The target is a metalloregulator ArsR/SmtB family transcription factor from an unclassified Microbacterium.

Target sequence: MTTGMAEVFRALAHEDRLAMLEHLRGARRGQAGVLELAEASDISRFAASHHLGVLRTAGLIVMSKQSHRHLHRVDGTALRAIEDWAYRFDPQENAAHTA

Starting nanobody, numbered sequentially along the chain: QVQLQESGGGLVQAGGSLRLSCAASGSTVSTNSLTWYRQAPGKQREWVATMLVSGIELYASSVEGRFTLSRDNAKNTVYLQMNSLKPEDTAVYYCNLNEDGVDYWGQGTQVTVSS

Modelled complex:
């Protein structure tokens, strides 16, 4: 069993990977292939392919085949889990009972 | 379209075990992440655990080490094995699948842990 939260945070800790996630958010239908992502991030196709593998292994993106192309999209569930996890440390959580 | 069917809930004594199932139709568990939430009477819904497409498992600290996710892609089902159950685990357990930004929920299954 993996220490999943640390693995997800490790995958997010790179500027090119953050930029790819931002690009995917704005992409048509929220999907993009490796060439588009490489061009958007100003990196080689090989570097982009590596970063996509890291994001996919961490569960931050999913890949689908459409015809002969691999398209990637963000899986917001991993980010929602991070948000749910982080909110548990918010002191404001206890104050909600006094409103 | 997308439907989730929870099962496996019931009444169990503290220290016991239950296995919850979430069977999906109209969508696939191999290509979408699936999350378990629970809600006890008078409380807000609480995140319990998430099975990511990659197979990575994320757990709330209150259940880590006691609850275990697993996935059977052939049956299109995600399981939540709950061991060492405590009265505070008493709740309705819901599975959630998010596909293309749309959340789908099951009807929930009741878990009651008696002391």
């Amino acid at each position: 069993m993996t220490t999943g939260m640390a693995e997800v945070f490790r995958a997010l800790a790179h500027e090119d990977r953050l930029a790819m996630l931002e690009h995917l958010r704005g992409a048509r239908r929220g999907q993009a292939g490796v060439l588009e992502l490489a061009e958007a991030s100003d990196i080689s196709r090989f570097a982009a392919s590596h970063h996509l593998g890291v994001l996919r292994t961490a569960g931050l993106i999913v890949m689908s085949k459409q015809s002969h192309r691999h398209l990637h999209r963000v899986d917001g569930t991993a980010l929602r889990a991070i948000e749910d996890w982080a909110y548990r440390f918010d002191p404001q959580e206890n104050a909600a009972h006094t409103a | 379209q997308v439907q989730l069917q929870e099962s496996g809930g019931g009444l169990v004594q503290a220290g016991g075990s239950l296995r919850l199932s979430c069977a999906a139709s109209g969508s696939t568990v191999s290509t979408n992440s699936l999350t378990w939430y629970r809600q006890a009477p008078g409380k807000q819904r609480e995140w319990v655990a998430t099975m990511l497409v990659s197979g990575i498992e994320l757990y709330a600290s209150s259940v880590e080490g006691r609850f275990t996710l697993s996935r059977d892609n052939a049956k299109n089902t995600v399981y939540l094995q709950m061991n060492s159950l405590k009265p505070e685990d008493t709740a309705v357990y819901y599975c959630n699948l998010n596909e293309d930004g749309v959340d789908y929920w099951g009807q929930g299954t009741q878990v009651t842990v008696s002391s």

Every structure and binding outcome here is a computed prediction, with no affinity measurement behind it.

What happens when the binder's threonine 50 goes to isoleucine, isoleucine 56 to serine and aspartate 100 to asparagine? In CDR2, Thr50 grazes target Thr77 and Ala81, and Ile56 rests on target Gly4, Glu7 and Ala58. In CDR3, Asp100 forms a salt bridge with target Arg73.

Result: A predicted gain makes this mutant the working design. Ile50 packs against target Thr77, Ser56 hydrogen bonds to target Glu7, and Asn100 to the backbone of target Lys65. The whole binder also shifts, giving up a salt bridge to target Arg88, so no single edit can take the credit.

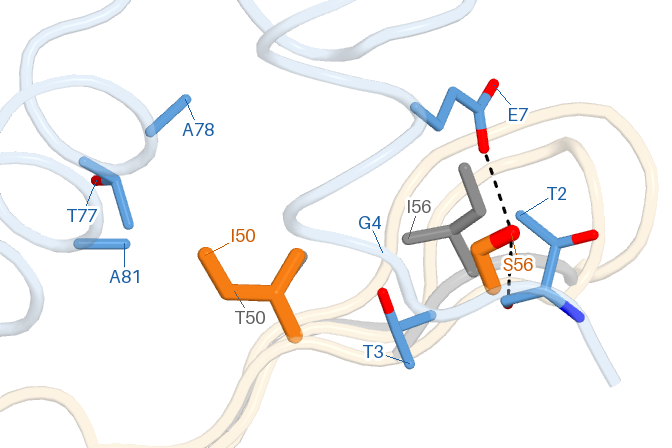
Isoleucine 56 to serine and threonine 50 to isoleucine near target Glu7 and Thr77, with the old binder laid onto the new pose, old side chains gray, new ones orange and target residues blue. In every panel, a dashed line is a polar contact in that particular model; the discussion ignores those that don't recur across predictions.

What does changing glycine 101 to phenylalanine do? This CDR3 glycine makes a backbone hydrogen bond with target Met63.

Result: The mutant is predicted to bind far more tightly and becomes the working design. Phe101 lies against target Gln31 and the strand residues Val62, Met63, Ser64, Leu71, His72 and Arg73. The ring probably buries a broad surface that glycine leaves uncovered.

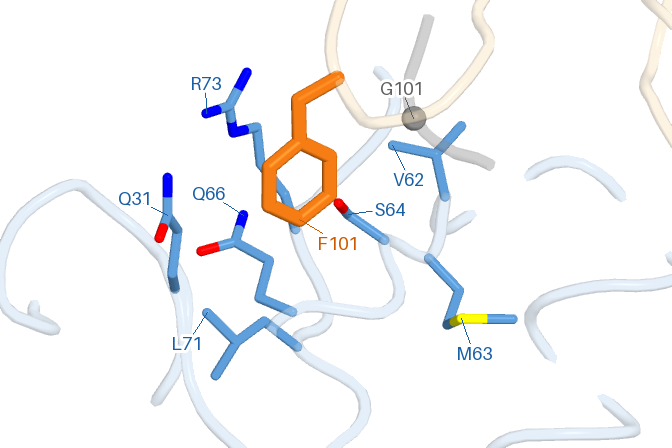
Glycine 101 to phenylalanine beside target Val62, Leu71 and Arg73.

How does the binder fare with glutamate 57 to leucine, asparagine 100 to aspartate and phenylalanine 101 to glycine? Glu57, in CDR2, bonds backbone to backbone with target Gly4. Asn100 hydrogen bonds to target Ser64 and Lys65, and Phe101 covers the target's strands.

Result: The predicted loss is large, and the edits are dropped. Leu57 only brushes target Met1 and Gly4, Asp100 leans on target Lys65, and Gly101 offers just backbone hydrogen bonds. Removing the ring is the likeliest cause, since adding it alone gave a large predicted gain.

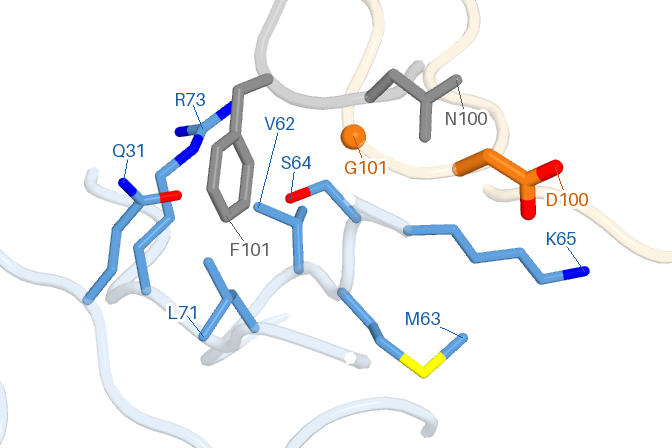
Phenylalanine 101 to glycine and asparagine 100 to aspartate near target Met63, Lys65 and Arg73.

What follows from serine 54 to glycine, asparagine 100 to aspartate and phenylalanine 101 to arginine? Ser54, in CDR2, hydrogen bonds to target Glu7 and the backbone of target Thr57. Asn100 and Phe101 both sit on the target's strands.

Result: This mutant is predicted to bind far more weakly and is set aside. It has no reliable modelled placement, so its contacts are unknown. Arg101 may suffer both from lacking the ring and from bringing positive charge near target Arg73.

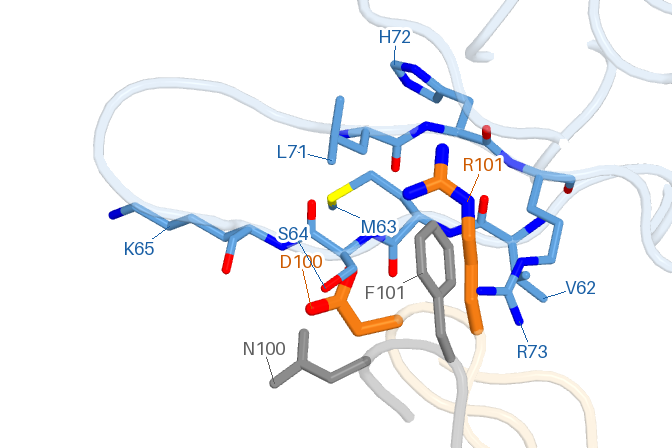
Phenylalanine 101 to arginine and asparagine 100 to aspartate, overlaid on the earlier pose near target Lys65 and Arg73.

What about glutamate 57 to leucine alone? The binder's Glu57 holds target Gly4 through its backbone.

Result: Predicted binding is essentially unchanged, and Glu57 stays. Leu57 skims target Met1 and Gly4 without the backbone bond. That bond seems dispensable, and this edit is unlikely to explain the earlier triple mutant that contained it.

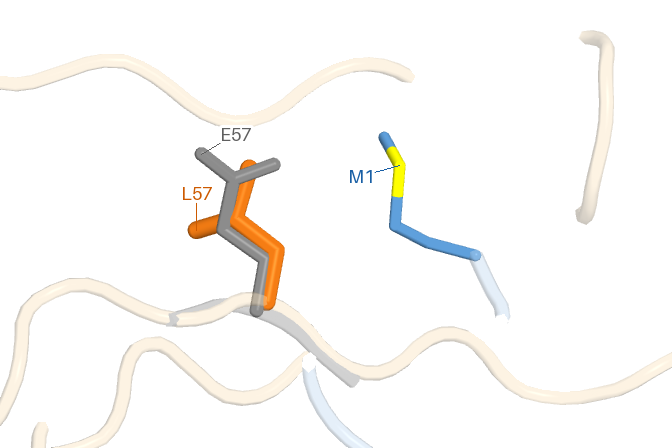
Glutamate 57 to leucine beside target Met1.

What is the effect of valine 53 to tyrosine, serine 54 to threonine and asparagine 100 to threonine? The CDR2 residues Val53 and Ser54 both meet target Thr57, with Ser54 also bonding to target Glu7. Asn100 bonds to target Ser64 and Lys65.

Result: A large predicted loss rules the mutant out, and no dependable pose emerges. Tyrosine may be too bulky for valine's place against the target helix, but the edits cannot be separated.

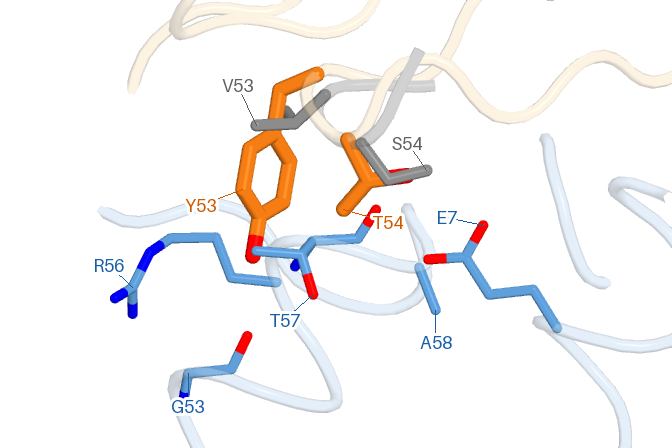
Valine 53 to tyrosine and serine 54 to threonine, overlaid on the earlier pose near target Glu7 and Thr57.

How do serine 56 to aspartate, leucine 58 to arginine and asparagine 100 to aspartate play out? Ser56 bonds to target Glu7, its CDR2 neighbor Leu58 packs against target Gly4 and Met5, and Asn100 bonds to target Ser64 and Lys65.

Result: Binding is predicted to be much weaker, so the working design stands. The complex cannot be modelled with confidence. Asp56 could repel target Glu7, while Arg58 would put a charge on a nonpolar patch.

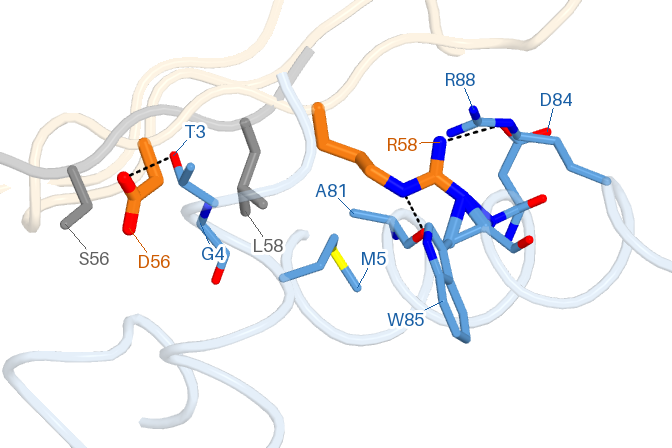
Leucine 58 to arginine and serine 56 to aspartate near target Gly4, Met5 and Asp84.

What comes of leucine 52 to glycine, valine 53 to tyrosine and leucine 58 to alanine? In CDR2, Leu52 touches target Ala58, Val53 touches target Thr57, and Leu58 touches target Gly4 and Met5.

Result: The mutant shows a large predicted loss, lacks a trustworthy pose and is discarded. Trimming both leucines probably strips away nonpolar packing, though Tyr53 may contribute too.

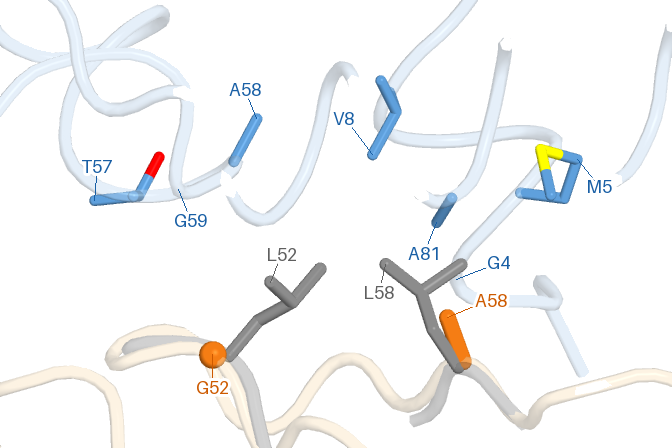
Leucine 58 to alanine and leucine 52 to glycine, overlaid on the earlier pose near target Gly4, Met5 and Ala58.

What does leucine 58 to phenylalanine do by itself? Leu58 sits against Gly4 and Met5 in the target's first helix.

Result: The predicted loss is large, and leucine stays. Phe58 keeps those contacts and reaches target Val8, Ala78 and Ala81, while the binder's Val53 loses target Thr57. The extra contacts do not explain the result, but the ring may wedge between the helices and disturb the fit of CDR2.

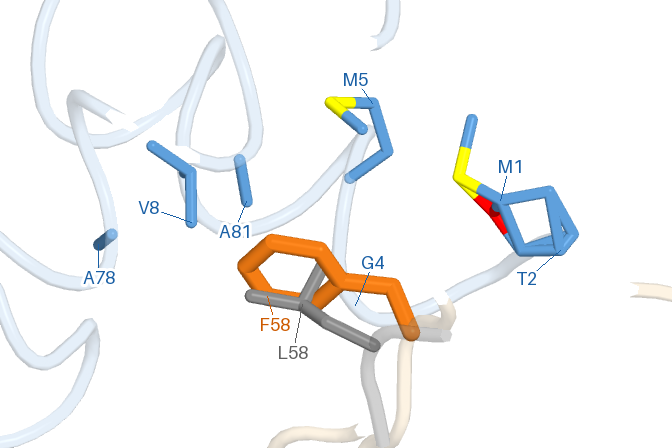
Leucine 58 to phenylalanine among target Met5, Val8, Ala78 and Ala81.

What happens with glutamate 57 to tyrosine, leucine 58 to phenylalanine and phenylalanine 101 to tryptophan? Glu57 and Leu58 meet the target's first helix at Gly4, and Phe101 spans its strands from Val62 to Arg73.

Result: This mutant is predicted to bind far more weakly, has no convincing pose and is not kept. Phe58 alone already brings a large predicted loss, so little can be concluded about Tyr57 or Trp101.

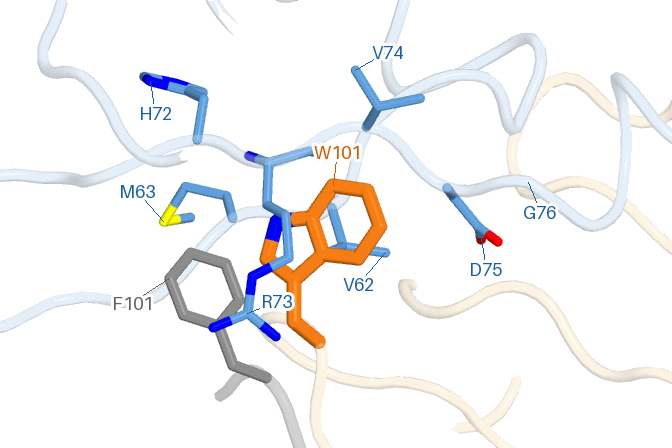
Phenylalanine 101 to tryptophan, overlaid on the earlier pose near target Val62, His72 and Arg73.

How does the binder respond to threonine 28 to serine, serine 33 to histidine and leucine 58 to isoleucine? In CDR1, Thr28 has no lasting contact with the target and Ser33 grazes target Gly59. Leu58 rests on target Gly4 and Met5.

Result: With a predicted gain, this mutant takes over as the working design. His33 packs against target Asp75 and hydrogen bonds to it, Ile58 keeps leucine's contacts, and Ser28 stays clear of the target. The binder's Leu52 also picks up target Gly4. Histidine's reach to the carboxylate is a plausible reason, but none of these edits is tested alone.

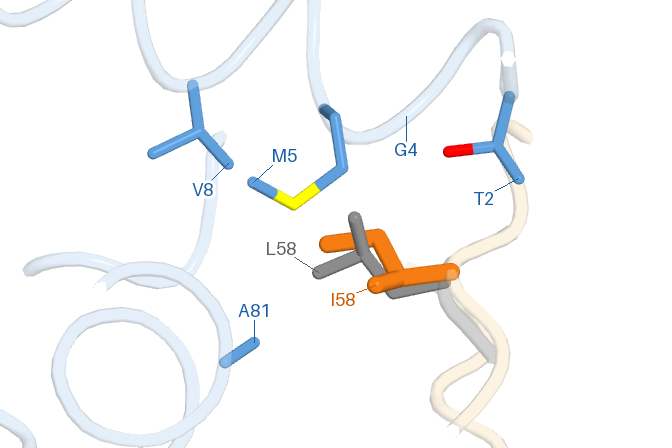
Leucine 58 to isoleucine near target Gly4, Met5 and Val8.

What is the outcome of leucine 52 to arginine? Leu52 now lies against target Gly4 and Ala58.

Result: Much weaker binding is predicted, with no reliable placement, and Leu52 remains. A long, charged side chain probably cannot settle against these small, nonpolar target residues.

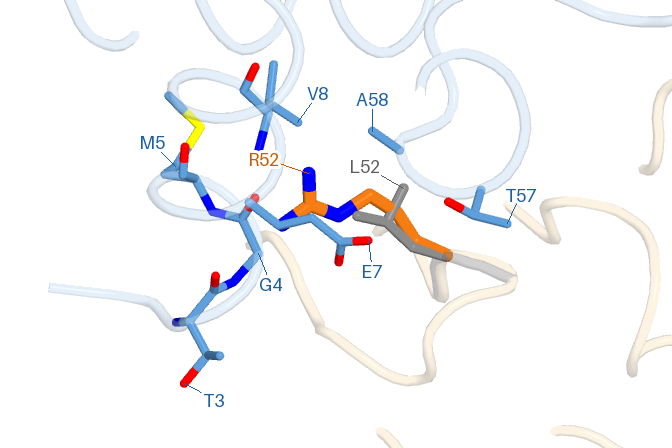
Leucine 52 to arginine, overlaid on the earlier pose near target Gly4, Glu7 and Ala58.

What does serine 56 to phenylalanine bring? The binder's Ser56 hydrogen bonds to target Glu7.

Result: It brings a predicted loss, so serine stays. Phe56 spreads over target Thr2, Thr3, Gly4 and Glu7 but gives up the hydrogen bond. A small hydroxyl seems to suit this acidic spot better than a nonpolar ring.

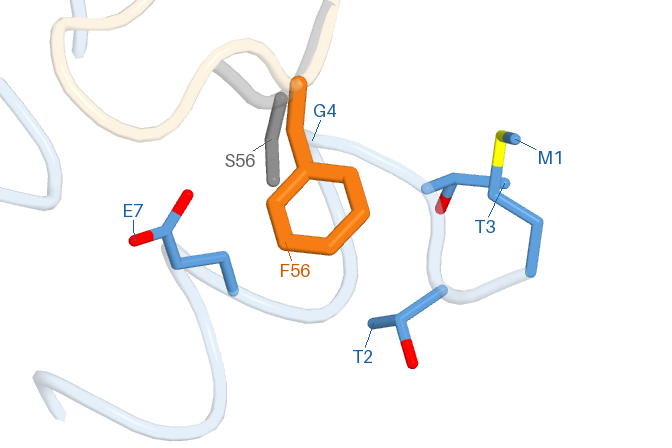
Serine 56 to phenylalanine beside target Thr2, Thr3, Gly4 and Glu7.

What if serine 56 goes to asparagine, asparagine 98 to tyrosine and phenylalanine 101 to arginine? Ser56 bonds to target Glu7. In CDR3, Asn98 touches target Val62, and Phe101 covers the strands and bonds to target Arg73 through its backbone.

Result: The mutant is dropped after a large predicted loss, and its pose is uncertain. Replacing the ring with a positive charge beside target Arg73 is again a suspect, though either other edit could share the blame.

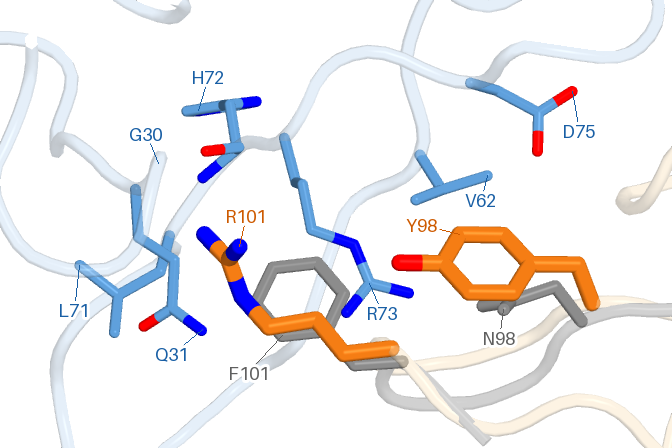
Phenylalanine 101 to arginine and asparagine 98 to tyrosine, overlaid on the earlier pose near target Val62 and Arg73.

Where does isoleucine 50 to leucine lead? The binder's Ile50 packs against target Thr77.

Result: The mutant is predicted to bind more weakly, and Ile50 is retained. Leu50 still touches target Thr77, but the binder's Val53 loses target Thr57, and Ser61 replaces Trp47 in bonding to target Asp84. Moving the side chain's branch point may unsettle the neighboring contacts.

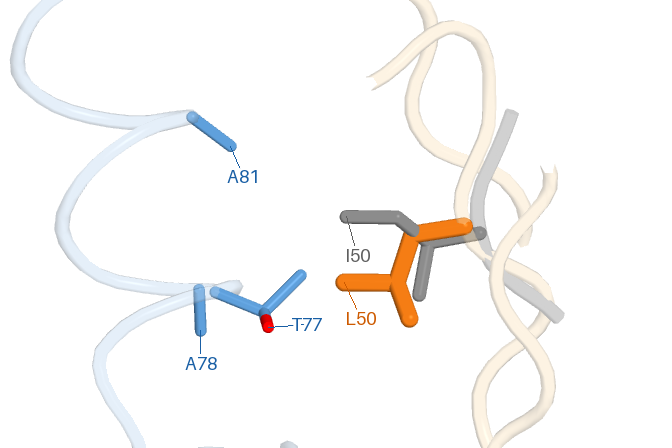
Isoleucine 50 to leucine near target Thr77, Ala78 and Ala81.

What does asparagine 100 to aspartate do on its own? Asn100 hydrogen bonds to target Ser64 and the backbone of target Lys65.

Result: Predicted binding holds about level, and Asn100 stays. Asp100 keeps the bond to target Lys65 and loses the one to target Ser64. This suggests that the earlier triple mutants carrying Asp100 owe their predicted losses mainly to their other edits.

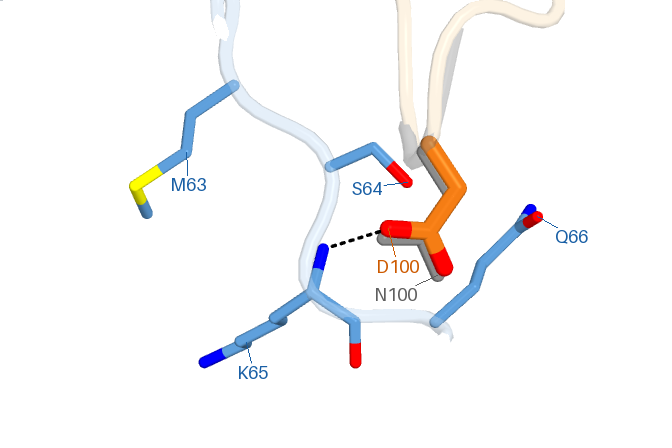
Asparagine 100 to aspartate beside target Ser64 and Lys65.

How does serine 54 to tyrosine turn out? The binder's Ser54 hydrogen bonds to target Glu7.

Result: There is no clear predicted change, so the working design keeps serine. Tyr54 packs against target Thr57 instead, with small contact shifts elsewhere. The new packing may offset the lost hydrogen bond, and the position evidently has room for a ring.

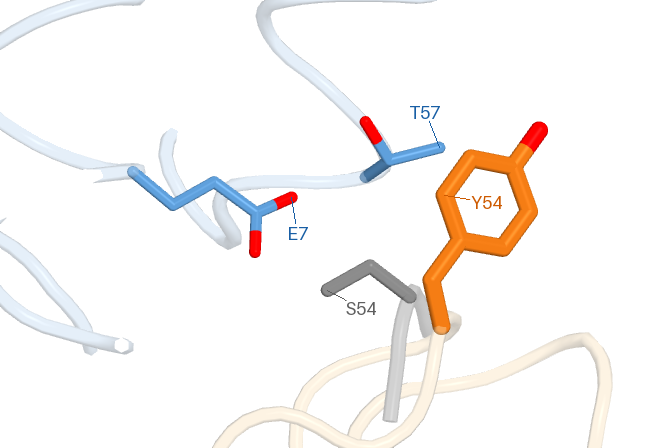
Serine 54 to tyrosine near target Glu7 and Thr57.

What is the effect of threonine 35 to serine? Thr35, in CDR1, presses against target Thr77.

Result: The edit gives a predicted loss and is not carried forward. Ser35 hardly reaches target Thr77, and the binder's His33 leaves target Asp75 for target Arg56 and Gly59. Threonine's methyl group probably supplies packing and helps keep CDR1 in place.

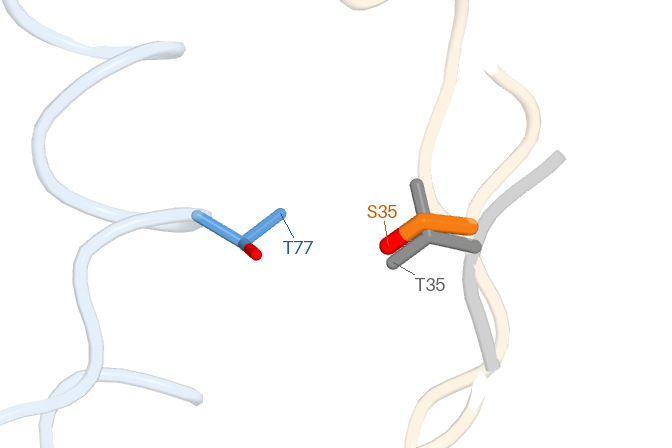
Threonine 35 to serine beside target Thr77.

The best design overall is the working design that introduced His33. It differs from the start at Ser28, His33, Ile50, Ser56, Ile58, Asn100 and Phe101, has a confidently modelled interface, and is predicted to bind far more tightly.

Final sequence: QVQLQESGGGLVQAGGSLRLSCAASGSSVSTNHLTWYRQAPGKQREWVAIMLVSGSEIYASSVEGRFTLSRDNAKNTVYLQMNSLKPEDTAVYYCNLNENFVDYWGQGTQVTVSS

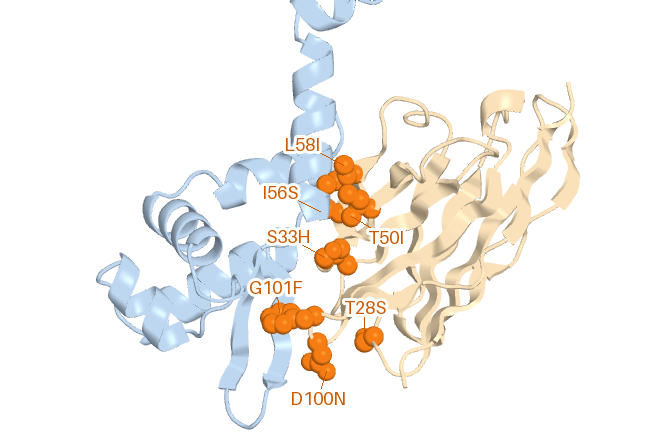
The whole final complex, with the target pale blue, the binder pale orange and side chains that differ from the start as orange spheres.

Against this target, the predictions most clearly favor phenylalanine at binder position 101, covering the strands around target Val62, Leu71 and Arg73. They favor medium-sized aliphatic side chains on the target's helices: leucine at 52, and leucine or isoleucine at 58, near target Gly4. Target Thr77 is best met by the beta-branched Thr35 and Ile50, and target Glu7 by a small hydrogen bond donor such as Ser56. His33 on target Asp75 and the framework's Trp47 on target Ala81 and Asp84 also form part of the interface, although their separate contributions are untested.

Binder positions 54, 57 and 100 tolerate the single edits tried. The predictions argue against losing the ring at 101, arginine at 52, phenylalanine at 56 or 58, leucine at 50 and serine at 35. Touching more of the target is not enough, and a side chain's shape and polarity appear to need matching to the patch it meets.